# Minibinder mutations against a bacterial DUF488 domain-containing protein

The binder covers a surface of this bacterial DUF488 domain-containing protein where helices, bearing both hydrophobic and charged side chains, meet a group of loops. The starting design is a 76-residue minibinder with three helices. All structures here are computed, and each effect reflects a prediction of interface quality rather than a measurement.

Target sequence: MNLYTIGFTKKTAEDFFEALKKNGVKKIIDIRLNNKSQLAGFTKIPDFEYFLKLIGVEYEYYPEFAPDKKLLEDYRKKIINWNEYEKRYIELLNEREILNKVKNINFADCCLLCSEAEPDKCHRRLLAEYIAKKLERVNIIHIK

Starting binder: SRREELRRRYEEDYRSMLRFLRRLARDDTNAEEAEEAQKFIRYYEAKFAKRLNRLLLRFDDDDEEDLEELEEEEEE

Each mutant is made from, and compared with, the current lead, initially the starting design. Residues belong to the binder unless marked as the target's.

## E75P

E75, at the end of helix 3, has no lasting contact with the target. The predicted effect of proline here is negative. P75 makes no contact either, while E73 stops packing against target T9 and E116, and Y10 against target Q38. Proline may disturb the helix end that positions E73.

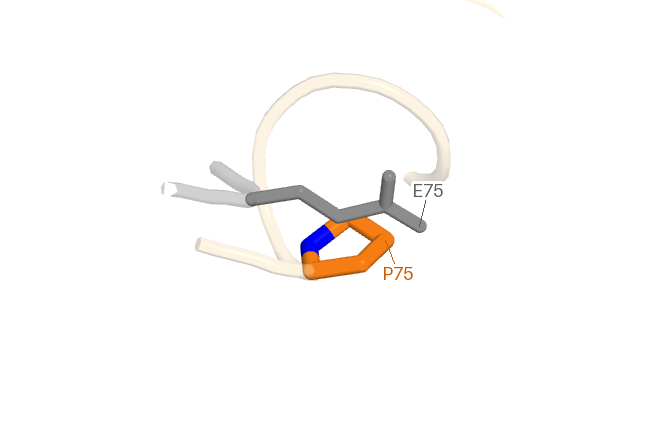
E75P, with no target residue near enough to draw; close-ups show old side chains in gray, new ones in orange and target residues in blue. Throughout, dashed lines are the polar contacts of just the one model drawn; the description keeps to bonds found in a majority of the models.

## F20W/L24V/F40Y

F20 in helix 1 rests against target E14, F17, E18, K21 and I55, and L24 against target K21. F40 in helix 2 meets target Y50, F51 and L54. The combination is predicted to weaken binding. W20 reaches target A13, F51 and L54, but V24 loses contact and Y40 leaves target F51. Lost packing may outweigh the gains, though no single mutation can be blamed.

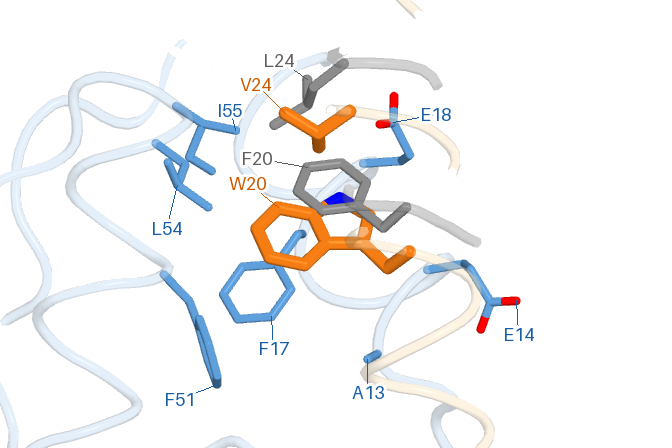
F20W and L24V with target A13, E14, F17, E18, F51, L54 and I55.

## F20W

Here only F20, lying over target F17 and I55, changes. Predicted affinity falls. The indole adds packing on target A13, F51 and L54 and a hydrogen bond to target E18, yet Y10 loses target Q38 and D13 loses target F42. Accommodating the larger ring may displace the earlier part of helix 1.

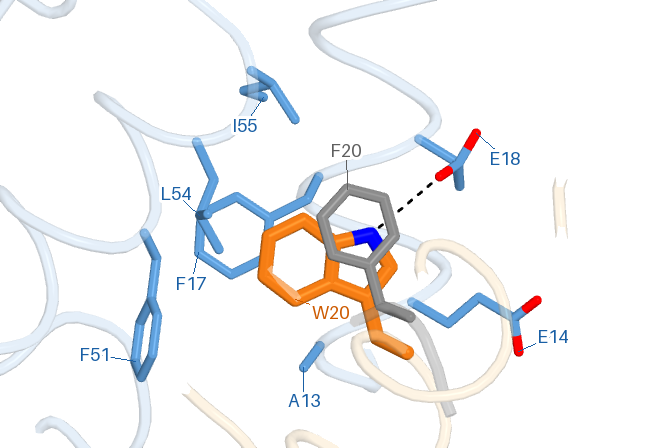
F20W among target A13, E14, F17, E18, F51, L54 and I55.

## Y10L/L55A/L70R

Y10 and L55 both lean on target Q38, with Y10 also hydrogen-bonding to its backbone. L70 in helix 3 touches target T9. This mutant is predicted to stabilize the complex and becomes the current lead. L10 and A55 only graze target Q38, whose backbone now bonds to D63. R70 packs against target F8 and T9 and hydrogen-bonds to the latter. Arginine's reach and polar tip plausibly suit this loop, but its contribution is not isolated.

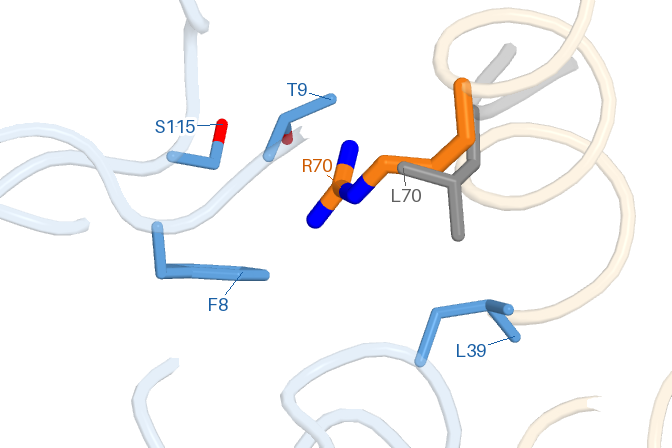
L70R beside target F8, T9, L39 and S115.

## D13R/R23S/E73F

D13 skims target G41 and F42, and R23 forms salt bridges with target E14 and E18. E73 packs against target T9 and E116 and has hydrogen bonds to target K10 and A117. Predicted affinity falls sharply. The binder shifts: R13 bonds to the backbone of target L39, F73 packs against that leucine, and S23 makes no lasting contact. Removing polar anchors from two helices at once may account for the loss.

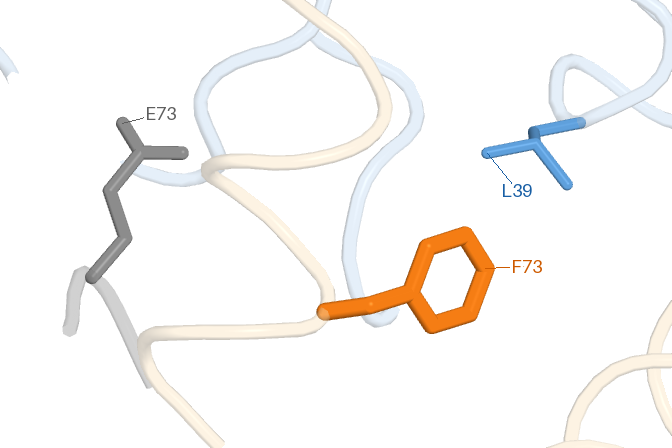
E73F with target L39, the old binder superimposed on the new pose.

## L6Q

L6, early in helix 1, lies against target Q38 and L39. Glutamine is predicted to impair binding severely. Q6 still touches target L39, but R70 and E73 no longer pack against target T9. A polar amide is probably a poor cover for the target's leucine, and the disturbance seems to spread to helix 3.

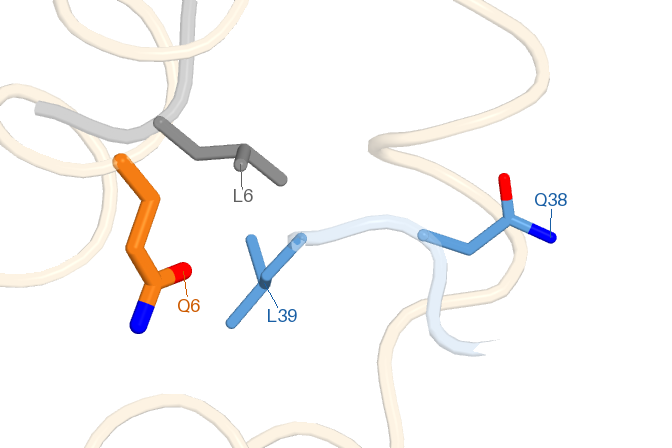
L6Q next to target Q38 and L39.

## F20K

In the current lead, F20 contacts target E14, F17 and I55. With lysine, the predicted effect is strongly negative. No reliable pose emerges, so new contacts cannot be described. Replacing a ring with a flexible, charged chain likely costs essential hydrophobic packing.

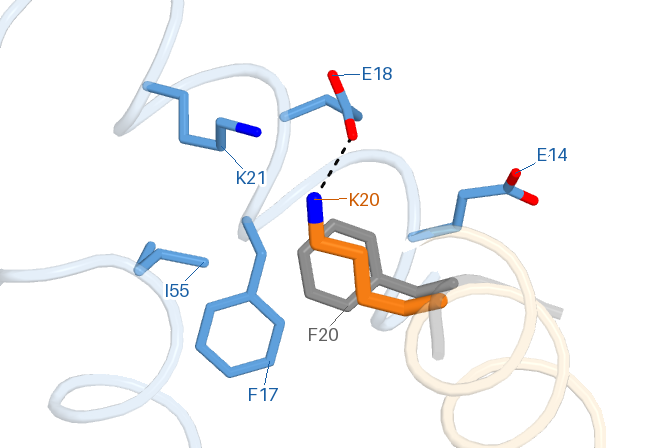
F20K with target E14, F17, E18, K21 and I55.

## L67R

L67 in helix 3 sits against target L39. The mutation is predicted to destabilize the complex. R67 finds no regular partner, and R70 loses its hydrogen bond to target T9. The leucine-to-leucine contact probably helps seat this helix, a role poorly filled by a charged side chain.

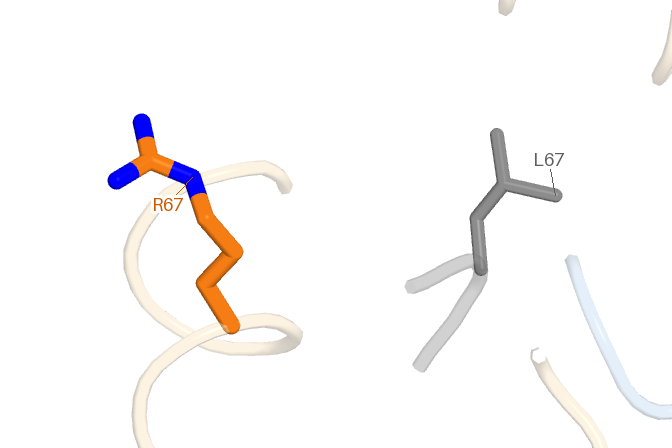
L67R, with the old binder superimposed on the new pose and no target residue within drawing range.

## D13V

D13 makes only glancing contact with target G41 and F42. Valine is predicted to weaken binding. It packs against both, but salt bridges from R23 to target E14 and from D62 to target K69 disappear, as does the D63 bond to target Q38. These losses may outweigh the closer local fit.

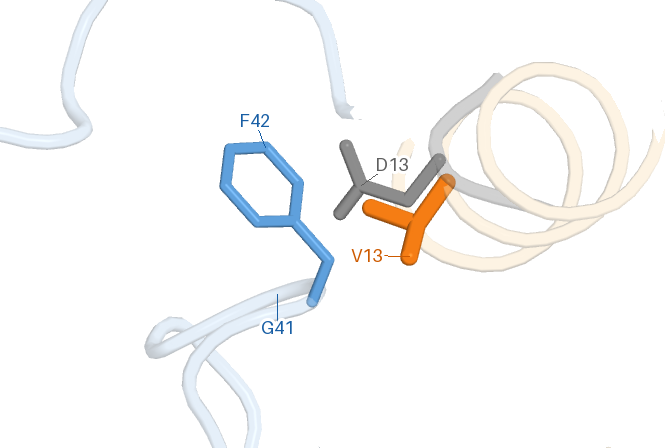
D13V against target G41 and F42.

## S16Q/R19F/E33F

S16 hydrogen-bonds to the backbone of target A13 and E14. R19 and E33 form salt bridges with target E14 and K21, respectively. The predicted effect is negative. Q16 retains the bond to target A13 and touches target T12, F19 hardly reaches target E14, and F33 settles on target L54. M17 also loses target A13 and F17. The new packing may not repay these losses, but the mutations cannot be judged separately.

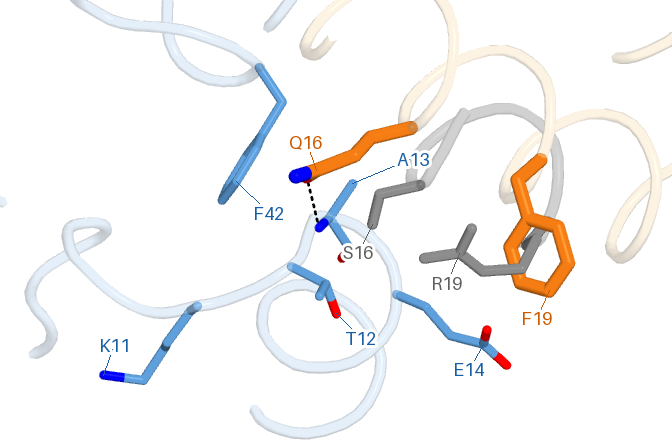
S16Q and R19F near target K11, T12, A13, E14 and F42.

## E33K

This mutation reverses the charge of E33, the salt-bridge partner of target K21. Predicted affinity is essentially unchanged. K33 lies against target L54, and L21 gains target F51. The bridge appears dispensable, or the added packing compensates for it.

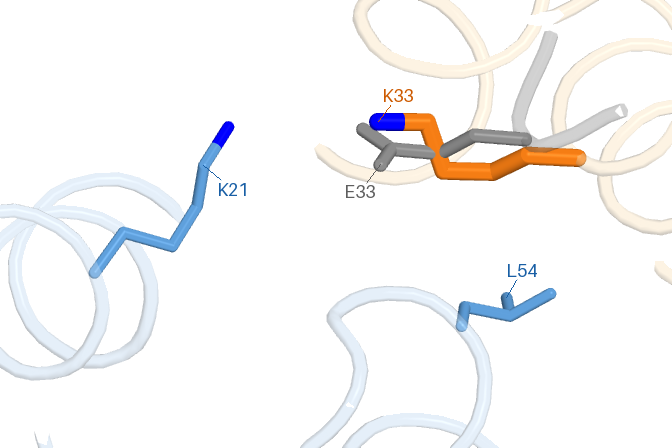
E33K with target K21 and L54.

## Y44F/R51D/R70I

Y44 packs against target F51 and hydrogen-bonds to target D47, which also pairs with R51. R70 engages target F8 and T9. Together the mutations are predicted to destabilize the complex greatly. F44 keeps its packing but lacks the hydroxyl, D51 puts a like charge near target D47, and I70 contacts target L39 instead of F8 and T9. The combined loss of polar contacts is a plausible cause.

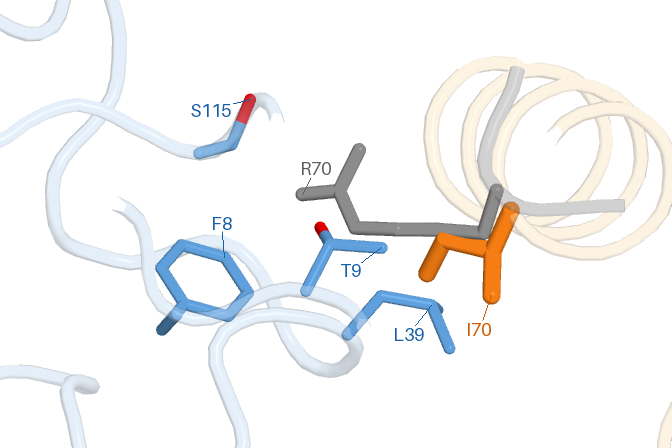
R70I with target F8, T9, L39 and S115.

## S16D

S16 touches target A13 and bonds to the backbone there and at target E14. Aspartate is predicted to improve binding, and this mutant becomes the current lead. D16 keeps the bond to target A13 and adds packing on target T12, while F20 gains target F51. Target A13 begins a helix, where exposed backbone NH groups favor a nearby negative charge, which may explain the benefit.

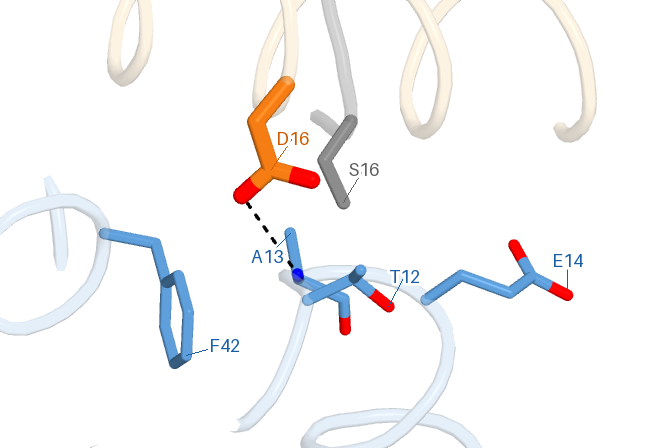
S16D beside target T12, A13, E14 and F42.

## F20W/F40Y/R51D

F20 now contacts target A13, E14, F17 and F51, and F40 meets target Y50 and F51. R51 pairs with target D47 but lies near the like-charged target K44. Predicted affinity rises, and all three mutations pass into the current lead. W20 adds target I55. Y40 packs against target Y50 and L54 and hydrogen-bonds to the backbone of the former, while D51 has no lasting contact.

Fuller packing and relief of repulsion may both help. Each mutation also appears in an earlier mutant with lower predicted affinity, so the gain seems to depend on the combination or on the surrounding sequence.

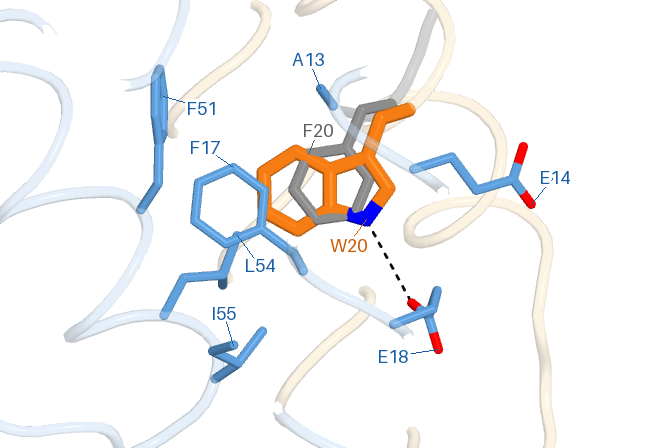
F20W in the triple mutant, with target A13, E14, F17, E18, F51, L54 and I55.

## D28S

D28 lies in a binder loop with no persistent target contact. The predicted effect is neutral, and the current lead stays. S28 is equally detached from the target, which probably explains the tolerance.

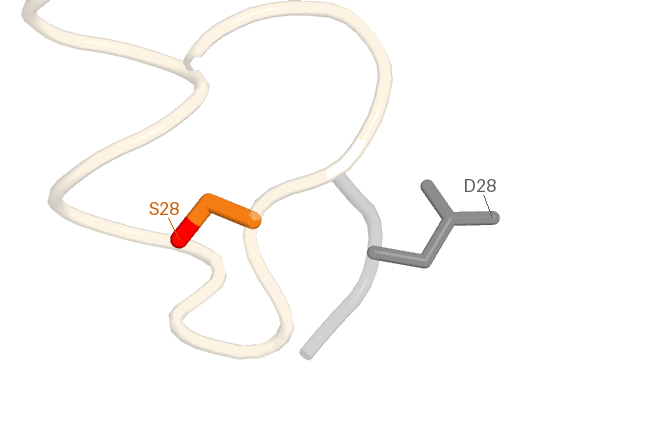
D28S, with the old binder superimposed on the new pose and no target residue close enough to show.

## D13R

D13 now rests on target G41. With arginine, predicted affinity stays about level, so the mutation is not kept. R13 packs against target L39 and G41 and bonds to the backbone of the former, but these extra contacts bring no evident benefit. The result suggests that D13R alone does not explain the loss in D13R/R23S/E73F, although the background differs.

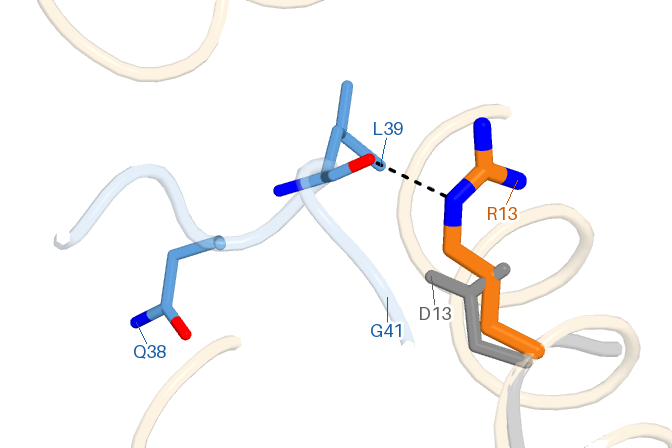
D13R near target Q38, L39 and G41.

## E74F

The backbone of E74 hydrogen-bonds to target K10. Phenylalanine is predicted to impair binding. The ring packs against that lysine, but the backbone bond goes, along with those from R70 to target T9 and from E73 to target S115. A bulky hydrophobic group may unsettle this polar network.

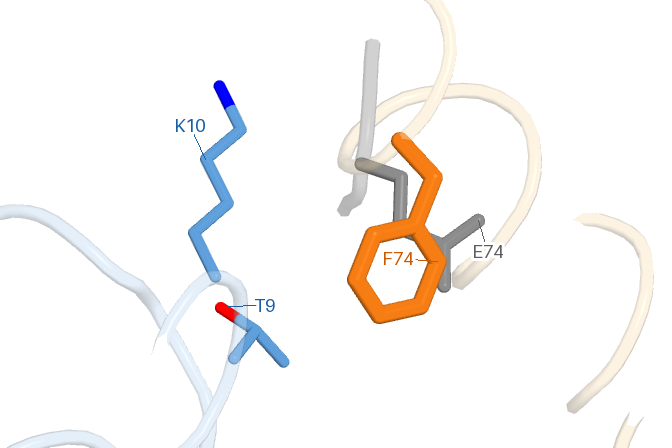
E74F beside target T9 and K10.

## D13E/A55G/L67E

D13 touches target G41, A55 brushes target Q38, and L67 rests on target L39. This mutant is predicted to weaken binding substantially. E13 and E67 keep the same partners, G55 loses contact, and both R70 and E73 lose hydrogen bonds to target T9. A charge against target L39 and a helix-loosening glycine are both plausible causes.

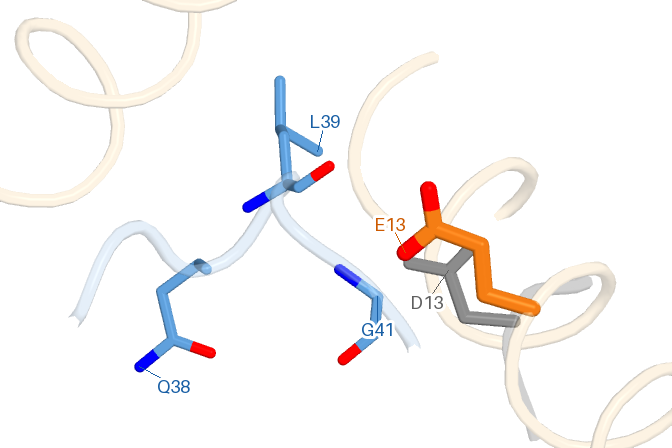
D13E with target Q38, L39 and G41.

## The resulting design

The best design carries Y10L/S16D/F20W/F40Y/R51D/L55A/L70R. Its interface is modelled with confidence, and it is predicted to bind far more strongly than the starting design.

Final binder: SRREELRRRLEEDYRDMLRWLRRLARDDTNAEEAEEAQKYIRYYEAKFAKDLNRALLRFDDDDEEDLEEREEEEEE

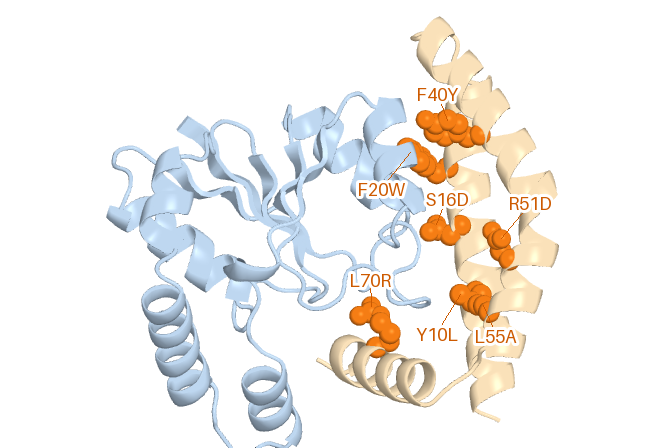
The whole final complex, with the target in pale blue, the binder in pale orange and side chains that differ from the start as orange spheres.

## What the predictions favor on this target

The target patch formed by F17, Y50, F51, L54 and I55 favors aromatic cover from binder positions 20, 40 and 44. Position 20 calls for a ring rather than lysine, with tryptophan favored only alongside other changes. Around target L39, the predictions favor leucines at 6 and 67 over the polar or charged replacements tried.

Polar contacts flank these hydrophobic sites. Aspartate at 16 suits the start of the target helix at A13, with the clearest support of any single mutation. R70, E73 and E74 engage the target loop from F8 to K10, and hydrophobic replacements there fare worse, though only E74F is tested alone. R23 pairing with target E14 and Y44 bonding to target D47 also appear worth keeping, on evidence from combined mutants.

Positions 28 and 33 tolerate the single mutations tried, and position 13 accepts arginine but disfavors valine. The predictions argue against proline at 75, and against adding local packing at the expense of hydrogen bonds and salt bridges elsewhere.